# Reading an antibody interface on a bacterial rubredoxin-like protein

The starting design was an antibody Fv, modelled against a bacterial rubredoxin-like domain-containing protein with its binding loops (CDRs) spread across several strands and an adjoining loop.

Target: MKNYQCSKCGTALQSDKTPSAFNCPKGGHHQWTDLGEVGPNNYQCKKCGLLLKSKNTPSAFNCPSGGHHQWTKL

Starting design: VH: EVQLVQSGAEVKKPGSSVKVSCKASGGIFRNHTISWVRQAPGQGLEWMGVIYLFADGINYAQKFQGRVTITADESTSTAYMELSSLRSEDTAVYYCARRHQPTFYFASWGQGTLVTVSS VL: NFMLTQPHSVSESPGKTVTISCTRSSGDIGSDKVQWYQQRPGSAPTTVIYENKKRPSGVPDRFSGSIDSSSNSASLTISGLKTEDEADYYCQSYDFDTVAAVFGGGTKLTVL

Modelled complex:
């Protein structure tokens, strides 16, 4: 089980597989980024605001607000 | 566009409890956070707490710790706020508000629920 | 673990410019993004500025936001004042240490 986020629209979900690319709210296809394994720790990005549960500090790649995520452990 | 529709106004006696509902339509409910904010007559906005469904997290303002319970039912896309041991000072309009991702602002507000606490 | 302080009221004439301040008590104003809400009597708040200076769709460009690190404050500026701008205005930021939204006390704008 991993955390995914679309770098275009910011939509996040948990899945065992890369999620469907269809029907991005920003138009066209989603661009999913694997943020790492689901786990017990709460993290929030100070840039895009995404709140997720992760095993380790999530991947910094492809923040929807541009550049890298800025994760804060909660 | 996401819309938040709250339950109707309530009149309560001191010492009782109130549970206000906030039904969300549109968007993916689990991807947002729902905060509860109240406003006493003639007063400012007061943040009460938040539920983050994606992270299965809940946080309460210290002032309301022990009196407020925030829950959600994902199957009905509805958040709830319950405030116990009501006092006259709890008379207020109670709002639910949803944070739009990827932002930090409350993009959607419910219409408000007036709770009147009187003898 | 910070407070946001606003003036209780401000007033100005139609067509003029008003600025509403929002001063942060501790930590840097630039550390956490600032939002501004407008609330007309009997209505829910609406966003006029988010992330310090961005406007939601439908908000006129005469609303602008800024931050000033030297005074540790954010400002909402409304130019070309209209009578419809008469409302309460709240600043808001996010305290990551307490995982809480923090609101300013609110400012009543009167357009005379």
């Amino acid at each position: 089980m991993k955390n995914y986020q679309c770098s275009k629209c910011g939509t996040a979900l948990q899945s065992d597989k890369t999620p469907s690319a269809f029907n991005c709210p920003k138009g066209g296809h989603h661009q999913w980024t694997d943020l790492g394994e689901v786990g017990p720790n709460n993290y929030q990005c100070k840039k895009c605001g995404l709140l997720l549960k992760s095993k380790n500090t999530p991947s910094a790649f492809n923040c929807p607000s541009g550049g890298h995520h800025q994760w804060t452990k909660l | 566009e996401v819309q938040l529709v709250q339950s109707g106004a309530e009149v309560k006696k001191p010492g009782s409890s109130v549970k206000v509902s906030c039904k969300a339509s549109g968007g993916i409910f689990r991807n947002h956070t729902i905060s509860w904010v109240r406003q006493a007559p003639g007063q400012g906005l007061e943040w009460m707490g938040v539920i983050y469904l994606f992270a299965d997290g809940i946080n309460y303002a210290q002032k309301f710790q022990g009196r407020v319970t925030i829950t959600a039912d994902e199957s009905t896309s509805t958040a709830y706020m319950e405030l116990s041991s009501l006092r006259s000072e709890d008379t207020a309009v109670y709002y639910c508000a949803r944070r739009h991702q990827p932002t930090f602002y409350f993009a959607s507000w419910g219409q408000g629920t007036l709770v009147t606490v009187s003898s | 673990n910070f407070m946001l302080t606003q003036p209780h009221s401000v007033s100005e004439s139609p067509g003029k410019t008003v600025t509403i301040s929002c001063t942060r008590s501790s930590g840097d104003i630039g550390s956490d993004k600032v939002q501004w809400y407008q609330q007309r009597p009997g209505s829910a708040p609406t966003t006029v500025i988010y992330e310090n200076k961005k406007r939601p769709s439908g908000v006129p460009d005469r609303f602008s936001g800024s931050i000033d690190s030297s005074s540790n404050s954010a400002s909402l500026t409304i130019s070309g004042l209209k009578t419809e701008d008469e409302a309460d205005y709240y600043c808001q930021s996010y305290d990551f240490d307490t995982v809480a939204a923090v609101f300013g006390g609110g400012t009543k704008l009167t357009v005379l």

Binder residues carry H: or L: for the heavy or light chain, and target residues have no prefix. Numbering runs sequentially along each chain.

In CDR-H2, H:Tyr52, H:Phe54 and H:Ala55 covered the strand segments Ala12 to Gln14 and Leu51 to Lys53, while H:Asn31 of CDR-H1 hydrogen-bonded to the Ala12 backbone. CDR-H3 lay along Lys46 to Leu50. The light chain met Gln44, Lys46 and Leu74, with a salt bridge from L:Asp32 to Lys46.

All structures and binding outcomes here came from computer prediction, with nothing measured at the bench. Each candidate was built from the running best and compared with it.

## CDR-H2 and the light chain

The first candidate combined H:D56N with L:Y94A and was expected to be a weaker binder. H:Asp56 had only grazed Lys53, whereas L:Tyr94 in CDR-L3 had leaned on Gln44 and hydrogen-bonded to it. Alanine can offer neither the ring nor the hydroxyl, a plausible cost, but the candidate had no reliable pose in which to check.

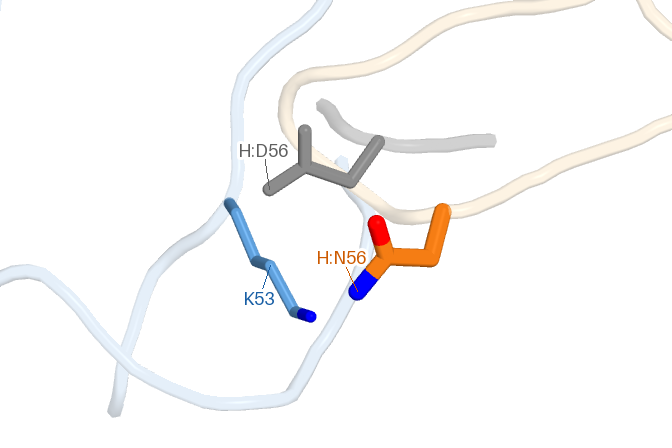
H:D56N near Lys53, with the old side chain in gray, the new one in orange and the target residue in blue. These views use one predicted model apiece and draw its polar contacts as dashes; the text counts only contacts that most of the models share.

Pairing H:Y52L with L:E51T was computed to be unfavorable. H:Tyr52 had rested on Leu51, while L:Glu51 in CDR-L2 had no lasting contact. Leucine may have covered Leu51 less well than a ring, though the new placement was uncertain and either change could have been responsible.

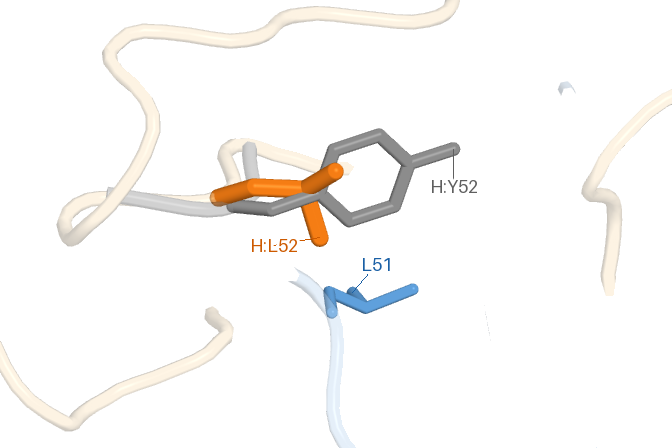
H:Y52L beside Leu51, with the variant laid onto the earlier design's pose.

## CDR-H3 and CDR-L3 around the target's loop

H:F104E with L:F96Y was expected to hurt. H:Phe104 had lain across Lys46 to Gly49, and L:Phe96 against Gln44 and Lys46. Glutamate might seem suited to two lysines, but it gives up a broad nonpolar face. Without a trustworthy pose, that explanation remained a guess.

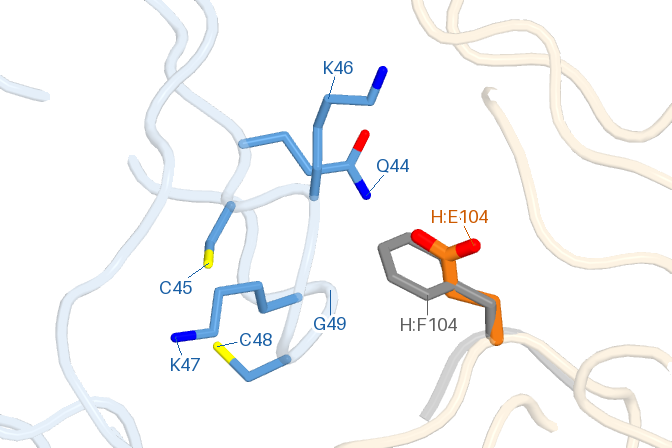
H:F104E beside the target stretch from Gln44 to Gly49.

Two CDR-L3 changes, L:F96T and L:V99I, gave an expected weaker binder. Threonine removed the ring that had met Gln44 and Lys46, and isoleucine enlarged the side chain that had touched Leu74. The modelled complex was too uncertain to show which mattered.

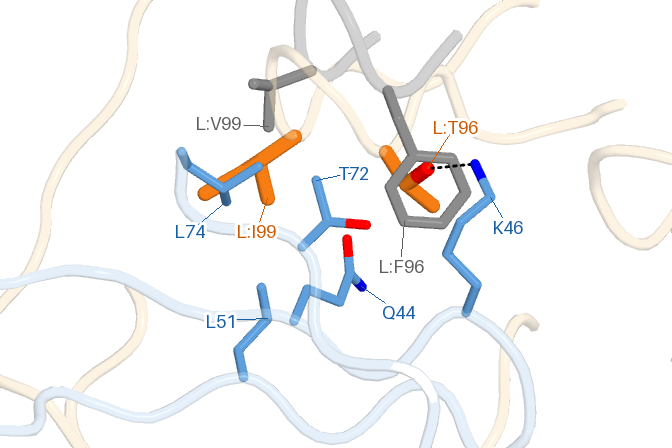
L:F96T and L:V99I with Gln44, Lys46, Leu51, Thr72 and Leu74.

H:R99T alone was computed to be unfavorable. This CDR-H3 arginine had hydrogen-bonded to the backbone of Gly49. No dependable pose emerged, but threonine was probably too short to span the gap. The start remained the running best.

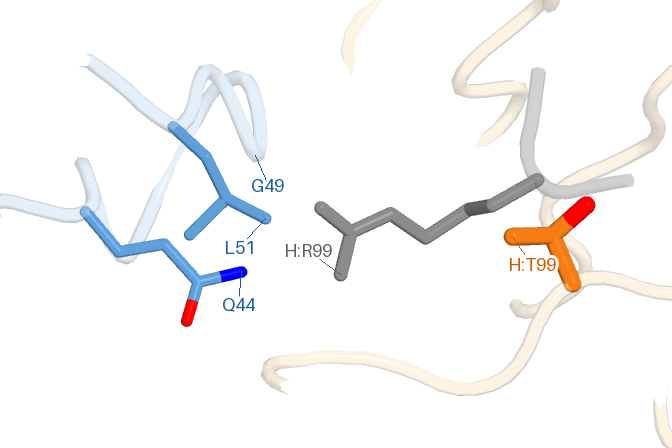
H:R99T near Gln44, Gly49 and Leu51.

## The heavy chain along Cys48 to Lys53

Together, H:A55P and H:T103G were expected to help, and both were carried forward. In CDR-H2, proline kept alanine's contacts with Leu52 and Lys53 and added Leu51. In CDR-H3, threonine had merely brushed Cys48, whereas glycine formed a backbone-to-backbone hydrogen bond with it. H:Arg99 also settled against Gly49. Glycine's flexibility may have let the backbones approach, although this candidate could not divide the credit.

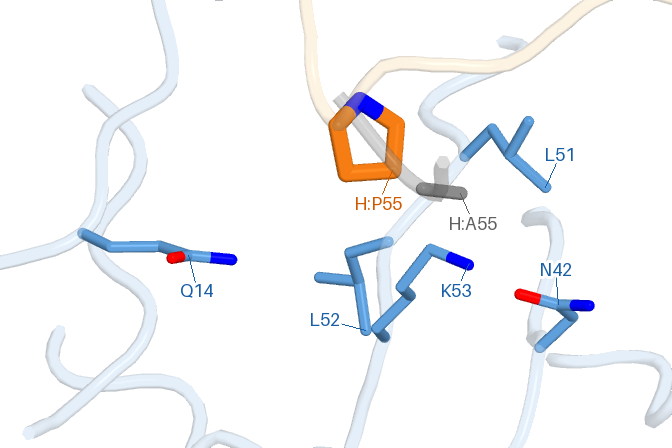
H:A55P among Gln14, Asn42, Leu51, Leu52 and Lys53.

With H:G57F, the design was expected to be a much stronger binder and became the running best. The CDR-H2 glycine had made no consistent contact, but phenylalanine reached Asn42 and Leu51. Hydrogen bonds also appeared from H:Asn31 to Thr11 and from H:Tyr52 to Gln44. The ring likely buried more of the hydrophobic Leu51 side chain.

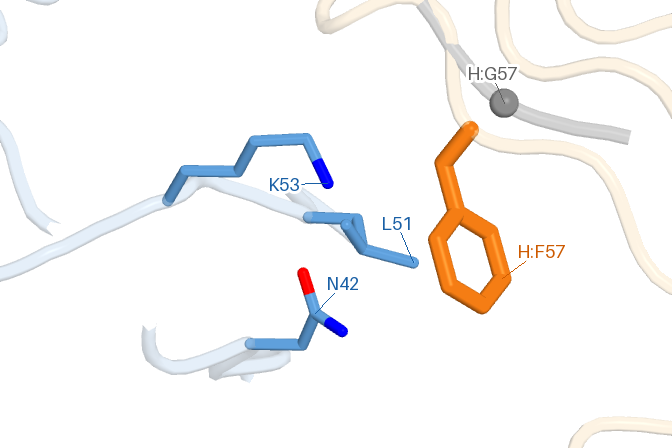
H:G57F with Asn42, Leu51 and Lys53.

## Hydrogen bonds at Gln44 and Gly49

L:Y94L was computed to be strongly unfavorable. Tyrosine's hydrogen bond to Gln44 disappeared, and leucine found no stable partner. H:Tyr52 lost its bond to Gln44 too, and new CDR-H3 contacts did not compensate. The glutamine's amide seemed to need a polar group held at tyrosine's reach.

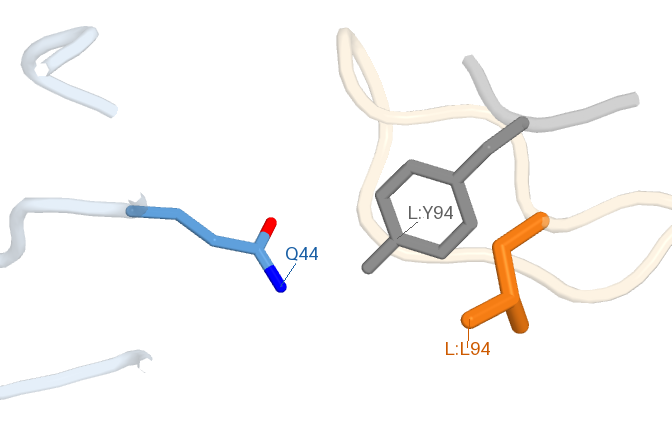
L:Y94L next to Gln44.

The CDR-H3 pair H:R99S and H:F104Y was expected to hurt badly. Serine lost arginine's hold on Gly49. Where phenylalanine had touched Lys46 and Gly49, tyrosine touched Cys48 and Gly49 and hydrogen-bonded to the backbones of Cys45 and Lys46. Those new bonds did not rescue the candidate. Given H:R99T, the missing arginine was the likelier cause, though tyrosine was never tested alone.

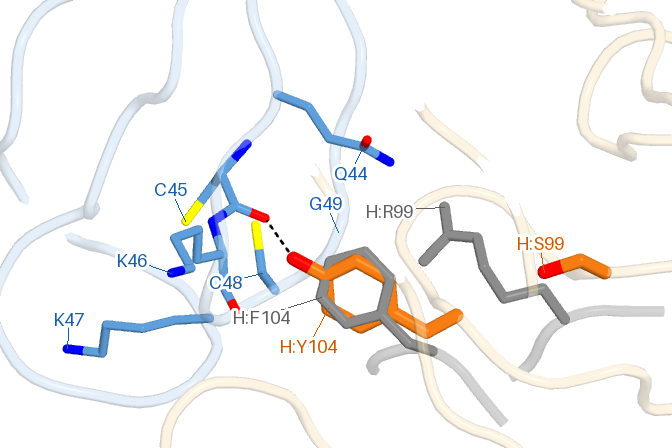
H:F104Y and H:R99S along the target stretch from Gln44 to Gly49.

## Side chains facing Lys46 and Leu51

L:S31N was computed to be neutral and was not kept. Serine and asparagine both just skimmed Lys46, suggesting that this CDR-L1 position contributed little.

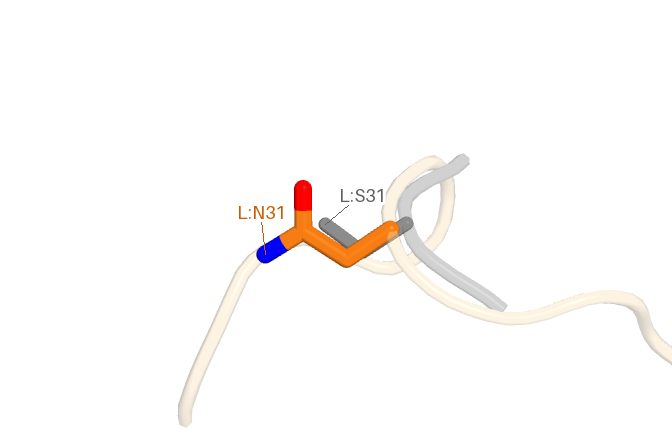
L:S31N, with no target residue close enough to be drawn.

H:F57Y was expected to leave binding about the same, so phenylalanine stayed. Both rings sat against Asn42 and Leu51. The shared aromatic surface apparently did the work, with little added by the hydroxyl.

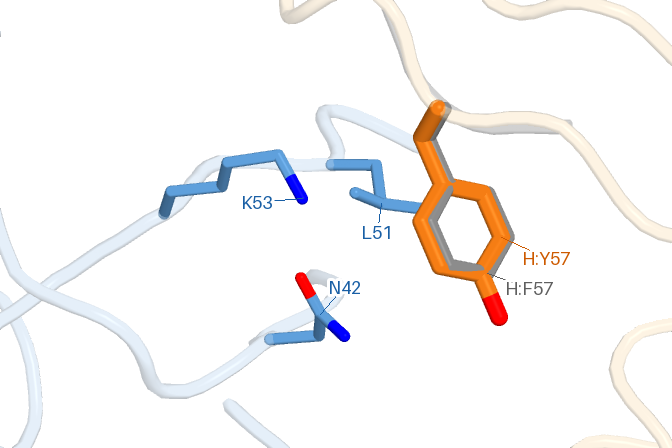
H:F57Y with Asn42, Leu51 and Lys53.

L:F96L was expected neither to help nor to hurt, and was set aside. Leucine kept the contacts with Gln44 and Lys46 but lost Thr72, while the L:Ser31 backbone gained a hydrogen bond to Lys46. Nonpolar bulk seemed sufficient here, even without a ring.

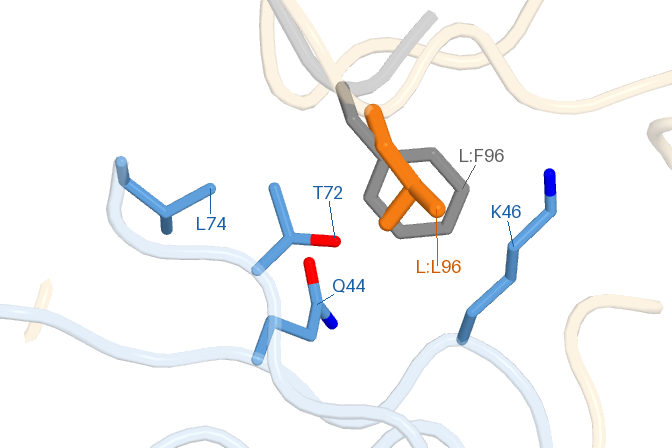
L:F96L among Gln44, Lys46, Thr72 and Leu74.

The H:P55W candidate was expected to be a much weaker binder. Tryptophan retained proline's contacts with Leu51 to Lys53, reached Gln14 and hydrogen-bonded to the Leu51 backbone. However, neighboring H:Phe54 came off Leu52, and H:Asn31 lost its bond to Thr11. The large indole may have gained its own contacts at the expense of the surrounding fit.

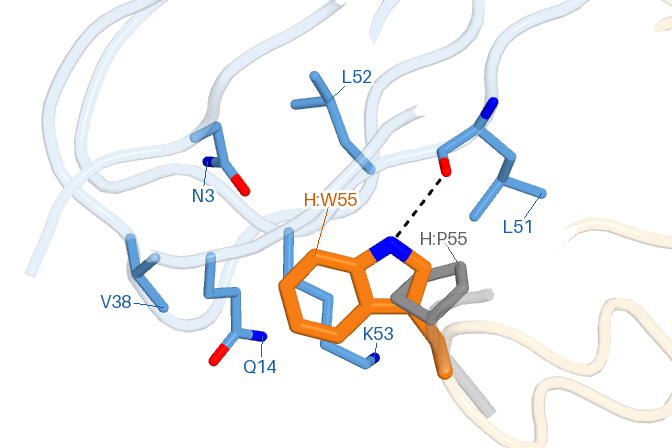
H:P55W with Asn3, Gln14, Val38 and Leu51 to Lys53.

L:S31T made essentially no computed difference, leaving the running best unchanged. Like serine and asparagine, threonine sat at the fringe of Lys46, where these small polar side chains appeared interchangeable.

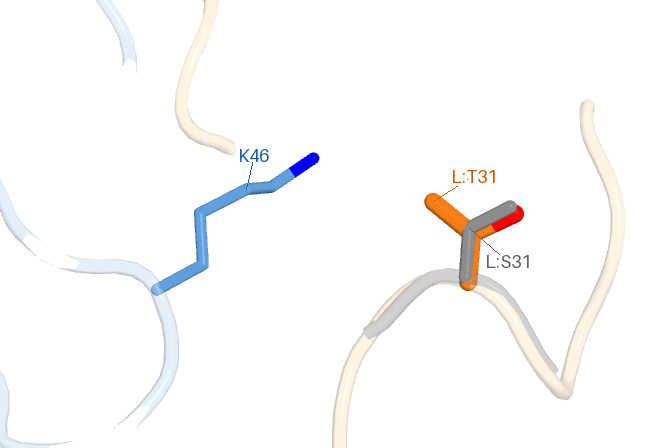
L:S31T near Lys46.

## The base of CDR-H3

H:R99T, now in a design carrying H:Pro55, H:Phe57 and H:Gly103, was computed to be strongly unfavorable. Threonine lost both the hydrogen bond and the packing at Gly49. The bond between H:Gly103 and Cys48 also went, as did contacts with Thr11 and Leu52. Arginine probably helped hold CDR-H3 in position as well as gripping the target directly.

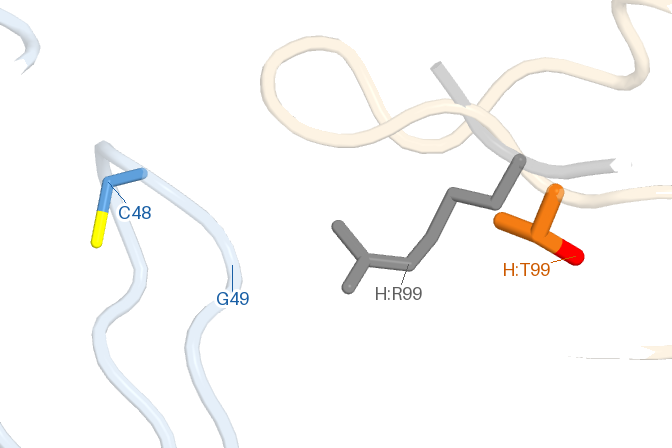
H:R99T with Cys48 and Gly49.

## CDR-H2 by Leu52, and CDR-L1

Combining H:P55A with L:K33P was computed to be favorable, and this candidate became the running best. Alanine stayed against Leu51 and Leu52 but released Lys53. H:Asn31 traded its Thr11 bond for packing and a backbone hydrogen bond at Ala12, and H:Phe104 gained Lys47. Neither lysine nor proline at L:33 in CDR-L1 held a contact with the target, so direct contacts could not explain any contribution from that change.

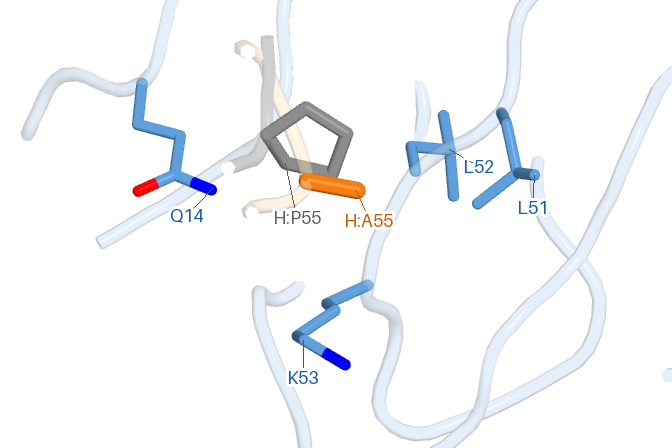
H:P55A with Gln14, Leu51, Leu52 and Lys53.

H:A55P on its own was expected to hurt, and alanine was retained. Proline regained Lys53, but H:Asn31 lost its hold on Ala12 and H:Phe104 left Cys48. This comparison isolated a preference for alanine in this setting, perhaps because proline's rigid ring altered how the heavy chain sat. It also hinted that H:T103G drove the earlier paired gain, although the surrounding sequence had changed since.

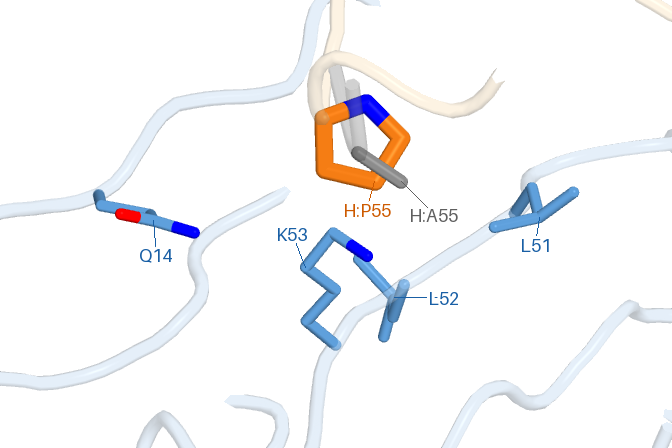
H:A55P with Gln14, Leu51, Leu52 and Lys53.

## The whole interface

The best design overall came from the H:P55A and L:K33P candidate. It differed from the start by H:G57F, H:T103G and L:K33P, and was expected to be a much stronger binder.

Final design: VH: EVQLVQSGAEVKKPGSSVKVSCKASGGIFRNHTISWVRQAPGQGLEWMGVIYLFADFINYAQKFQGRVTITADESTSTAYMELSSLRSEDTAVYYCARRHQPGFYFASWGQGTLVTVSS VL: NFMLTQPHSVSESPGKTVTISCTRSSGDIGSDPVQWYQQRPGSAPTTVIYENKKRPSGVPDRFSGSIDSSSNSASLTISGLKTEDEADYYCQSYDFDTVAAVFGGGTKLTVL

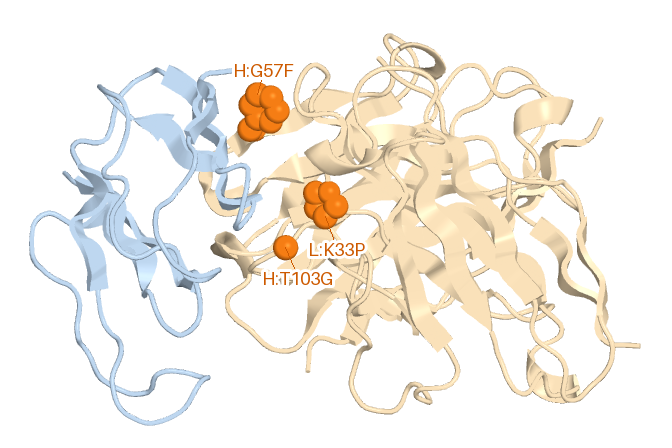
The final complex, with the target in pale blue, the binder in pale orange and side chains that differ from the start as orange spheres.

On the target's strands, the predictions favored aromatic cover from CDR-H2. Phenylalanine or tyrosine suited H:57, over Asn42 and Leu51, alongside H:Tyr52 and the never-varied H:Phe54. Between those rings, a small alanine fitted H:55 best in the final setting.

At the target's loop, they favored hydrogen bonds to the backbone of Cys48 and Gly49. These came from a long arginine at H:99 and, on less direct evidence, glycine at H:103, with H:Phe104 lying across the loop. Gln44 was best served by tyrosine at L:94, with phenylalanine or leucine nearby at L:96. Position L:31 accepted each small polar residue tried, and the separate value of L:Pro33 remained unresolved.

The predictions argued against shortening H:Arg99, replacing L:Tyr94 with an aliphatic residue or crowding H:55 with tryptophan. More tentatively, since the changes came in pairs, they disfavored leucine at H:52, glutamate at H:104 and threonine at L:96. They rewarded added contacts most clearly when the rest of the interface stayed in place.